# Designing a minibinder for a BadF/BadG/BcrA/BcrD-type ATPase

The target is an ATPase BadF/BadG/BcrA/BcrD type domain-containing protein from Thermotogota, possibly just one domain of it.

Target sequence: MKVMGIDGGGTLLSASIFDGSSFEKETFDFSSNLSVVQYENLVELLENLKSHLGVPDALVASFSGAGDPVRKATLERALNDVFPNSYREIITDVEGVYRSCFPEGYGVVVIAGTGSVVYGKNSEGEPSRAGGWGHLFDDEGSAFWISKELIRYALKHRDGLIPPDPIFQKMLDHFNLNSLESLANLQLSGDFKAKIASFTEIALKDPSPLVFTIIKEASELLSEMISVVLKKTGSSRIILSGGCFKSPLYSRKIIEKFPDSDVEIFNDRTDLYIARELFQRLKR

Starting 94-residue binder: MKKLSKKEIEKEIDKLVKELNKEFKKKAKKWAEKNLDPETYLEALDDDNLNIDEDLAREFLEYMYDEGKSEDEILEELDAFLNIQIYRFKEKFK

Co-folded model of the target and the binder:
């Protein structure tokens, strides 16, 4: 029996096939957010996956955007076309992280990568969620949100509304731009969410006064969502996942707000864990 | 530049936070007096509004000292920090 796990929650697609004792693994340069992926490109990606890893008896696909019925149906169609004889499960990226971190027990997962969401289950397995509504209306505390706020301040400075901050030049260097007003053009790119979010890593490595101010706000917004979900689950376990939490400066702000909780950071590939979890369920 | 002990750094941070808050109050109050109607001005003077975020200022300064920044670099970036706090105060009461 071979089981495949697919992690479509990041800027790369990761996939693993598990045979009960070992993993074969692949990564692909592909944005796997279902909100931007065309069906044909998804089929091409899955065919490429099949050519490298083979055909599993069962698979579980964890994708950003899989919470939307239309996008989930598109992914189901593509998986059925490429893997018609495999048992298939489709879950959200946050459920993928949850299954990876809570094979036993229950608690809360916090994703702060390109986007953000807080998700948990109580002792009865009943889910609760805060955030995760997308970059136009939400994603507070995410890499995209932090960079967007920094860009917003940079444009205010261009307009003469605020004084300069050292981060603005680093922003221009990162995006390979010659002027602050050119930052507005980033929103015109087809991959603008990931592109804009990419600056947050740089900002967190060498933070300016503005960055400190913005990440305080980001951490407060995330902490409010964490508090709501934590209360609903009745748990004292919190898992922090996503690129933002690779920064001790940022993760510490969350940890400090929850001194009565067991807070852990998870930065591993979920494809491995969800493949093994499905294998163990099917073996029983 | 002189290497400060941990205790000397903490004392300098305490001093700088106090000076920063004093300058913030001076500039924010002057702006509020000139730009806000009397009822909003009185609201802006409340202690909840007329103070910098001292914990954030301390965290920023601790970071700067831990990174080994020069005194001149610290003062320059502290001025940038002050101006951001003033801007956010203005936005709250605009």
């Amino acid at each position: 029996m071979k089981v495949m796990g697919i992690d479509g929650g990041g800027t790369l697609l990761s996939a693993s096939i598990f045979d009960g004792s070992s993993f074969e693994k692949e990564t692909f340069d592909f944005s796997s957010n279902l909100s931007v992926v065309q069906y044909e490109n998804l089929v091409e990606l899955l065919e490429n996956l099949k050519s490298h890893l083979g055909v599993p008896d069962a698979l579980v696909a964890s994708f950003s955007g899989a919470g939307d019925p239309v996008r989930k149906a598109t992914l189901e169609r593509a998986l059925n076309d490429v893997f018609p004889n495999s048992y298939r499960e489709i879950i959200t990226d946050v459920e993928g992280v949850y299954r990876s971190c809570f094979p036993e027990g229950y608690g809360v997962v916090v994703i702060a990568g390109t986007g953000s969401v807080v998700y948990g289950k109580n002792s009865e397995g009943e889910p609760s969620r805060a955030g995760g509504w997308g970059h136009l209306f939400d994603d507070e505390g995410s890499a995209f949100w932090i960079s967007k706020e920094l860009i917003r301040y940079a444009l205010k400075h261009r307009d003469g509304l605020i004084p300069p901050d050292p981060i603005f030049q680093k922003m221009l260097d990162h995006f390979n731009l010659n002027s602050l007003e050119s930052l507005a053009n980033l929103q015109l790119s087809g991959d603008f969410k990931a592109k804009i979010a990419s600056f947050t890593e740089i900002a967190l490595k060498d933070p300016s006064p503005l960055v400190f101010t913005i990440i305080k706000e980001a951490s407060e917004l995330l902490s409010e969502m964490i508090s709501v979900v934590l209360k609903k689950t009745g748990s004292s376990r919190i898992i922090l996942s996503g690129g933002c939490f690779k920064s001790p400066l940022y993760s510490r702000k969350i940890i400090e707000k929850f001194p009565d909780s067991d807070v852990e950071i998870f930065n591993d590939r979920t494809d491995l864990y969800i493949a093994r979890e499905l294998f163990q369920r099917l073996k029983r | 530049m002189k290497k400060l002990s941990k205790k000397e750094i903490e004392k300098e941070i305490d001093k700088l936070v106090k000076e920063l808050n004093k300058e913030f109050k001076k500039k924010a109050k002057k702006w509020a007096e000139k730009n806000l109607d009397p009822e909003t001005y009185l609201e802006a003077l409340d202690d909840d509004n007329l103070n910098i975020d001292e914990d954030l200022a301390r965290e920023f300064l601790e970071y700067m000292y831990d990174e080994g920044k020069s005194e001149d670099e610290i003062l320059e970036e502290l001025d940038a920090f002050l101006n951001i706090q003033i801007y956010r105060f203005k936005e709250k009461f605009k």

The target's site spans helical residues such as Y153, K156, P209, F212, T213 and E217, plus loops at L161–D165 and D206–S208. All structures and outcomes here are computed, so real binding may differ.

Each variant makes swaps in the baseline, the best binder so far.

## Variant 1

Problem: Binder Y63 touches target P207 and F212, and N83 touches target P163. Is Y63R/N83F expected to increase affinity?

Solution: No; a large decrease is expected. R63 keeps its partners and F83 adds target I162, but binder D53 and E67 now approach target acids. Repulsion or the lost aromatic ring may be responsible.

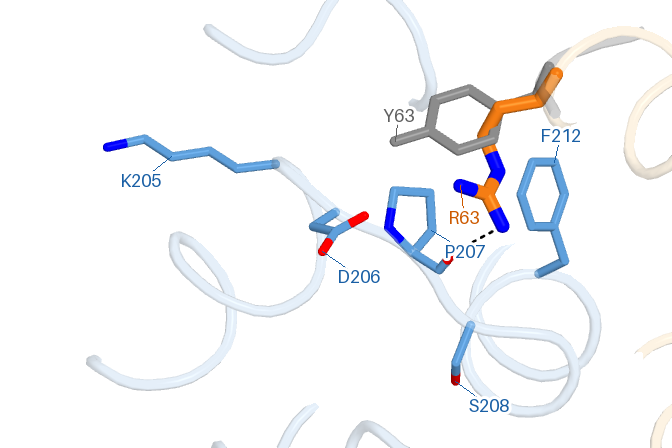
Y63R beside target P207 and F212, with old side chains gray, new ones orange and target residues blue. In every panel, a dashed line is a polar contact in that particular model; the text counts only contacts that most of the models share.

## Variant 2

Problem: Binder L42 has no steady target contact, while E77 rests against target P166 and P209. How does L42E/E77L alter predicted recognition?

Solution: Recognition improves, and this becomes the baseline. L77 meets the same prolines, whose nonpolar rings probably suit leucine better than a carboxylate. E42 stays off the interface but may contribute.

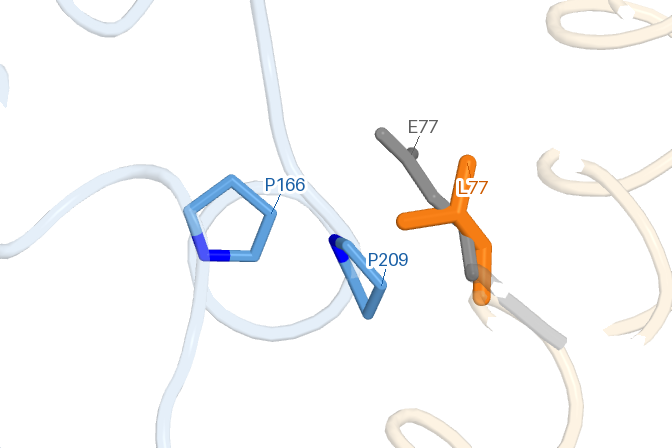
E77L with target P166 and P209.

## Variant 3

Problem: Binder I9 and L20 lie off the interface, and A80 grazes target P164 and P209. Would I9V/L20Y/A80I be expected to raise or lower binding?

Solution: Raise it, most likely, and all three swaps carry forward. I80 settles against target D165, P166 and P209, plausibly filling space that alanine left empty. The other swaps add no contacts, though their share is unknown.

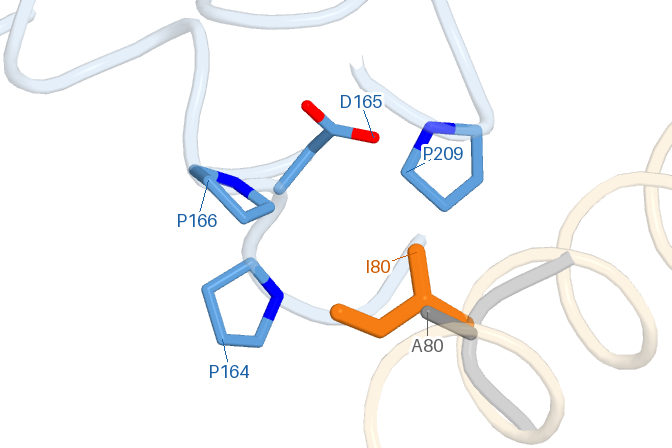
A80I with target P164, D165, P166 and P209.

## Variant 4

Problem: Binder A57, D72 and D79 make no steady target contact. Up, down or flat: how does A57L/D72E/D79N affect predicted binding?

Solution: Roughly flat, so the baseline stays. The new side chains also miss the target, which probably explains the tolerance.

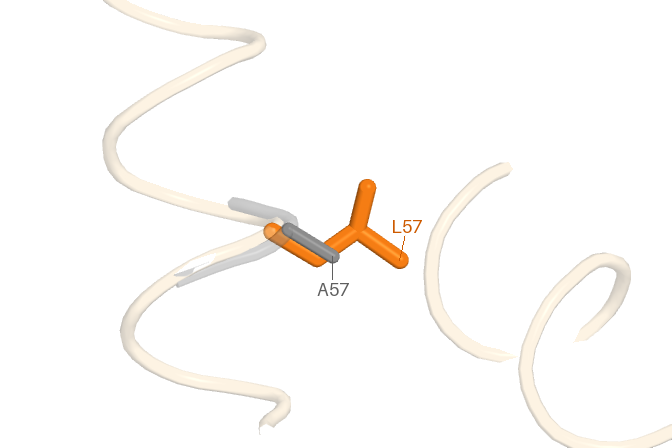
A57L, with no target residue close enough to draw.

## Variant 5

Problem: Binder I84 lies against target P209, L210 and T213. R88 touches target T213, hydrogen-bonds to Y153 and forms a salt bridge with E217. Does I84N/R88K weaken predicted binding?

Solution: Yes, so the baseline stands. K88 keeps both polar links but loses T213, while N84 only brushes its neighbours. A polar amide probably fills this largely nonpolar patch poorly.

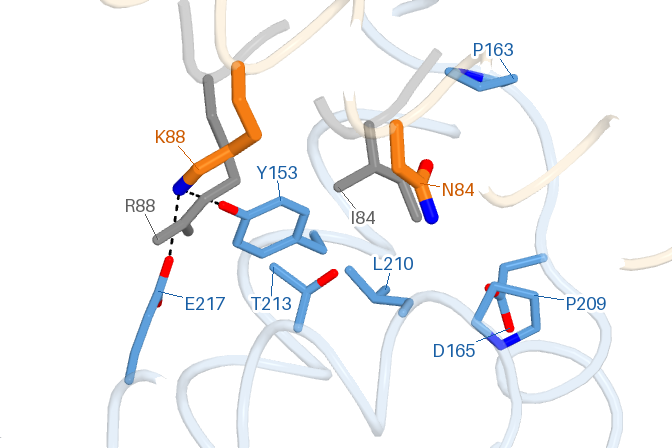
I84N and R88K with target Y153, P209, L210, T213 and E217.

## Variant 6

Problem: Binder F60 touches target P209 and F212, L77 now touches only P209, and N83 meets P163. Is F60L/L77W/N83G expected to increase affinity?

Solution: Yes, an increase is expected, making this the baseline. W77 spreads across target P166, P207, S208 and P209. L60 keeps its partners, G83 barely reaches P163, and binder Y87 gains target L161. Tryptophan's broad ring against prolines is a plausible cause, though no swap is isolated.

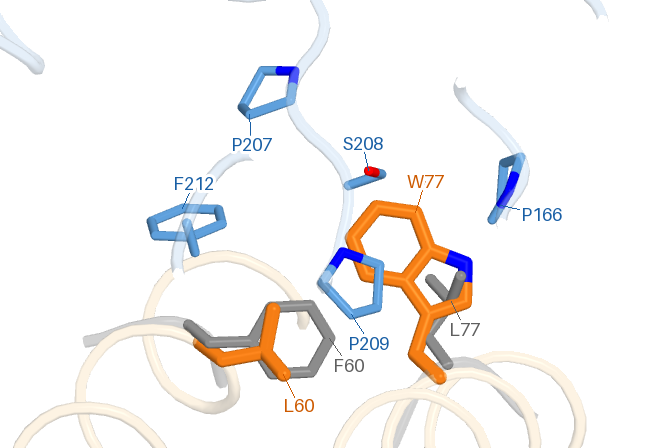
L77W and F60L with target P166, P207, S208, P209 and F212.

## Variant 7

Problem: Binder Y63 touches target P207 and F212, F81 grazes P209 and T213, and Y87 contacts Y153, K156, L161 and I162. How does Y63F/F81Y/Y87M alter predicted recognition?

Solution: Recognition worsens, and the baseline stays. F63 keeps its partners, but Y81 only skims P209 and M87 loses L161. Binder W77, I80 and I84 also lose proline contacts, suggesting that the helix carrying them sits less snugly.

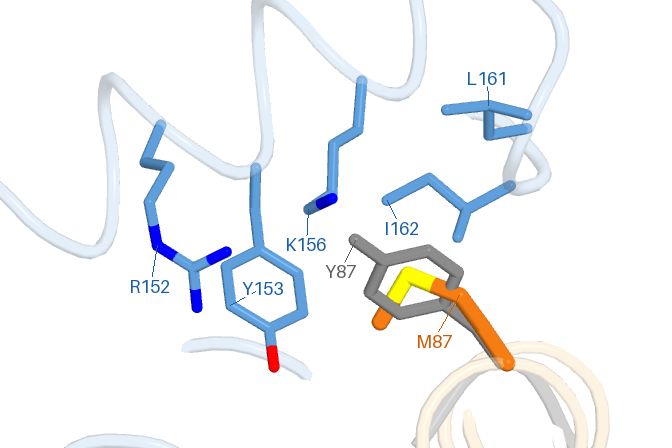
Y87M with target Y153, K156, L161 and I162.

## Variant 8

Problem: Binder L60 touches target P209 and F212, while Y87 spans Y153, K156, L161 and I162. Would L60A/Y87H be expected to raise or lower binding?

Solution: Lower it sharply, so neither swap is kept. A60 loses P209. H87 retains I162 and hydrogen-bonds to the L161 backbone, but leaves Y153 and K156. Both replacements probably cover too little nonpolar surface.

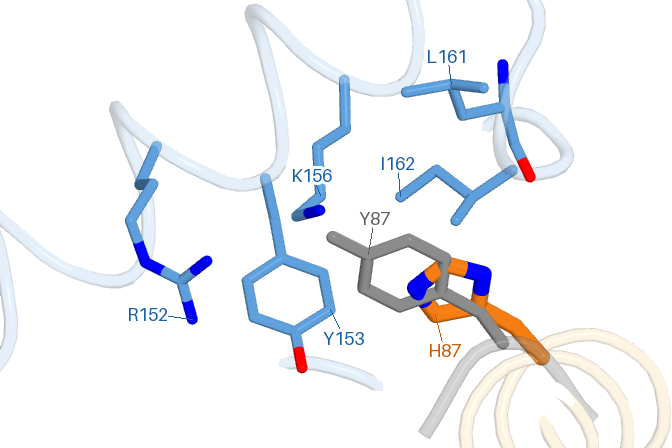
Y87H with target Y153, K156, L161 and I162.

## Variant 9

Problem: Binder L56 touches target F212, T213 and K216, and L60 touches P209 and F212. E59 meets target F212 and forms salt bridges with R252 and K253. Up, down or flat: how does L56M/E59D/L60G affect predicted binding?

Solution: Far down, leaving the baseline in place. M56 and D59 lose F212, G60 hardly reaches it, and the shorter acid bridges only K253. Uncovering F212 is a likely cost, and glycine may also destabilise the helix.

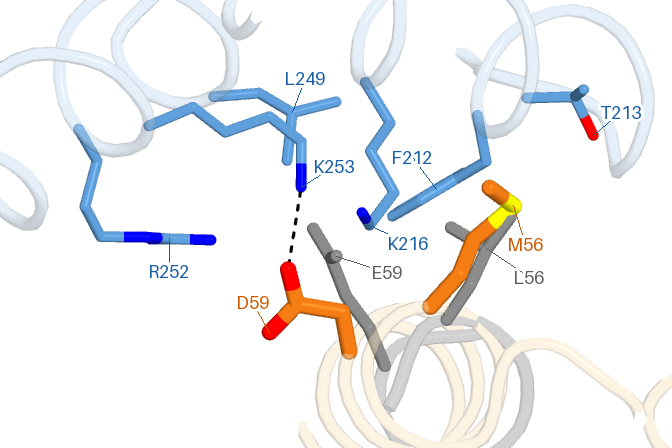
L56M and E59D with target F212, K216, R252 and K253.

## Variant 10

Problem: Binder W77 covers target P166 and P207–P209, F81 grazes P209 and T213, and I84 contacts P209, L210 and T213. Does W77T/F81Y/I84K weaken predicted binding?

Solution: Yes, greatly, and the variant is dropped. No reliable bound arrangement emerges, so its contacts are unknown. Removing the large ring while putting charge into a nonpolar patch could explain this.

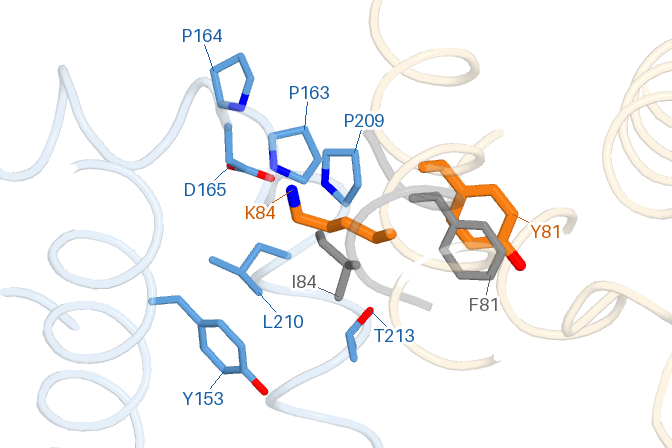
I84K and F81Y with target P209, L210 and T213.

## Variant 11

Problem: Binder Y63 touches target P207 and F212, while Y87 contacts Y153, K156, L161 and I162. Is Y63F/Y87F expected to increase affinity?

Solution: No; little change is expected, and the baseline stays. Both phenylalanines keep the tyrosines' partners, suggesting that the rings matter more than the hydroxyls. This points to F81Y or Y87M as the likelier problem in variant 7.

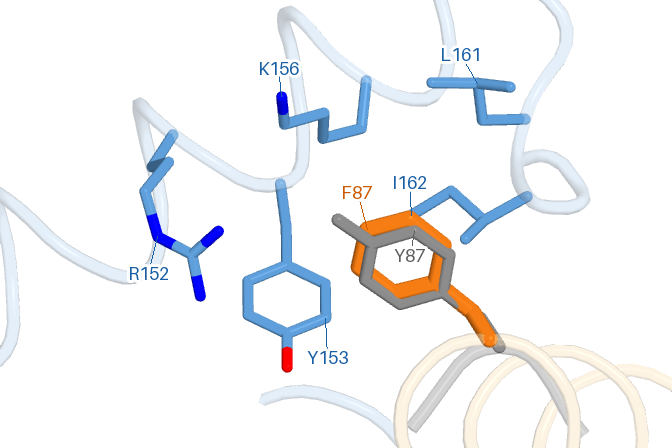
Y87F with target Y153, K156, L161 and I162.

## Variant 12

Problem: Binder Y63 meets target P207 and F212, I80 meets D165, P166 and P209, and Y87 spans Y153, K156, L161 and I162. How does Y63K/I80V/Y87R alter predicted recognition?

Solution: Recognition worsens greatly, so the baseline holds. K63 gains a salt bridge to target D206, but V80 trades P166 for P164, and R87 loses Y153 and sits near the like-charged K156. The bridge apparently cannot offset poorer packing and repulsion.

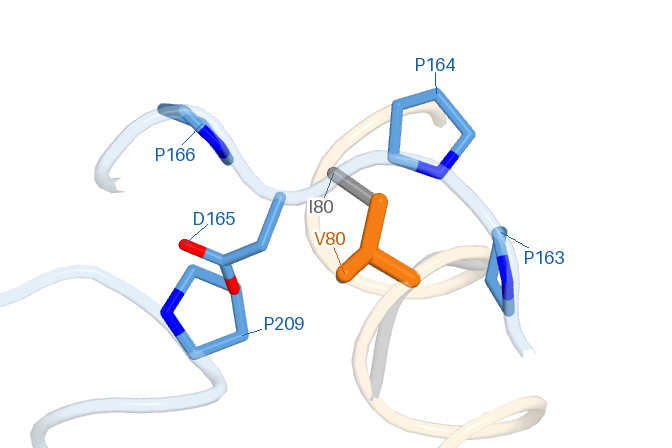
I80V with target P164, D165, P166 and P209.

## Variant 13

Problem: Binder L56 touches target F212, T213 and K216, L60 touches P209 and F212, and I84 touches P209, L210 and T213. Would L56F/L60F/I84T be expected to raise or lower binding?

Solution: Lower it sharply; the baseline stays. Both phenylalanines keep the leucines' partners, but T84 makes only glancing contacts, and binder E59 leaves target F212. Earlier baselines carried F60, so suspicion falls more on the smaller, polar T84 or crowding by F56.

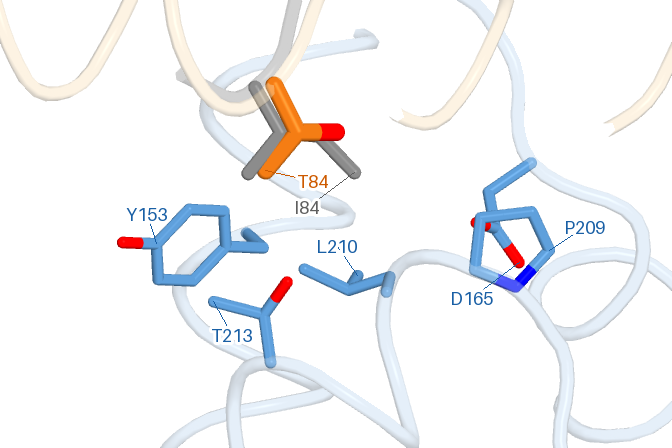
I84T with target P209, L210 and T213.

## Variant 14

Problem: Binder W77 covers target P166 and P207–P209, beside I80 on D165, P166 and P209. Up, down or flat: how does W77V/I80M affect predicted binding?

Solution: Far down, and neither swap is kept. V77 retains only P209, and M80 only P166. Both are nonpolar, so size and shape seem to matter as well as hydrophobicity.

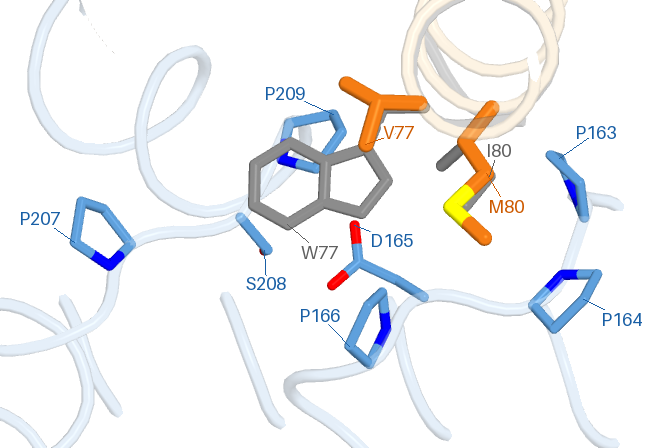
I80M and W77V with target D165, P166 and P207–P209.

## Variant 15

Problem: Binder Y63 touches target P207 and F212, and F81 grazes P209 and T213. R88 engages target Y153, T213 and E217. Does Y63T/F81V/R88Q weaken predicted binding?

Solution: Yes, and the baseline stands. V81 rests on P209, but T63 loses P207, and Q88 keeps only the Y153 hydrogen bond. Losing the ring and the E217 salt bridge may both contribute.

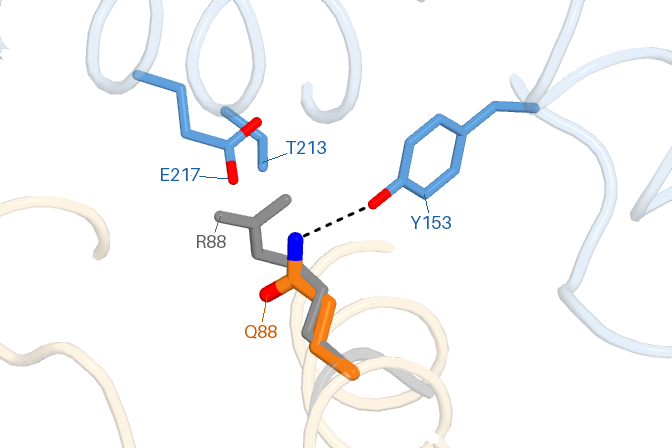
R88Q with target Y153, T213 and E217.

## The resulting design

Variant 6 is the overall best, carrying I9V/L20Y/L42E/F60L/E77W/A80I/N83G. It is predicted to bind far better than the start, with a confidently modelled interface.

Final sequence: MKKLSKKEVEKEIDKLVKEYNKEFKKKAKKWAEKNLDPETYEEALDDDNLNIDEDLARELLEYMYDEGKSEDEILEWLDIFLGIQIYRFKEKFK

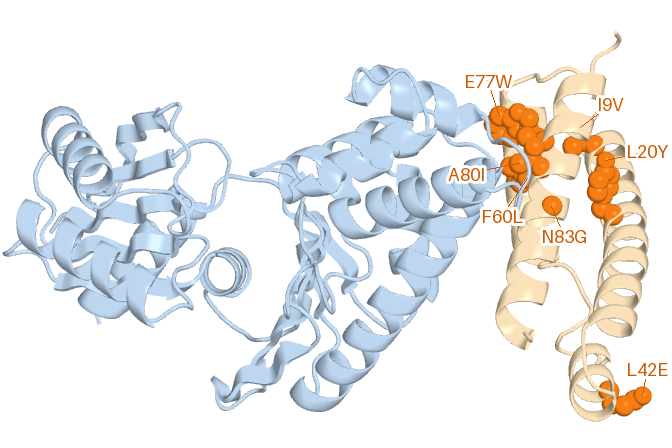
The final complex, with the target pale blue, the binder pale orange and side chains changed from the start as orange spheres.

## What this target wants

The predictions favor nonpolar coverage of the target's prolines and F212, though swaps came in groups and individual roles are inferred. That means tryptophan at binder position 77 and isoleucines at 80 and 84 around target P209, with leucines at 56 and 60 against F212. Binder positions 63 and 87 suit tyrosine or phenylalanine.

Around this core, the favored design pairs binder D53 with target K216, E59 with R252 and K253, and R88 with E217 and Y153. The predictions argue against small residues at binder positions 60 and 77, polar or charged ones at 84, and positive charges replacing the rings at 63 and 87.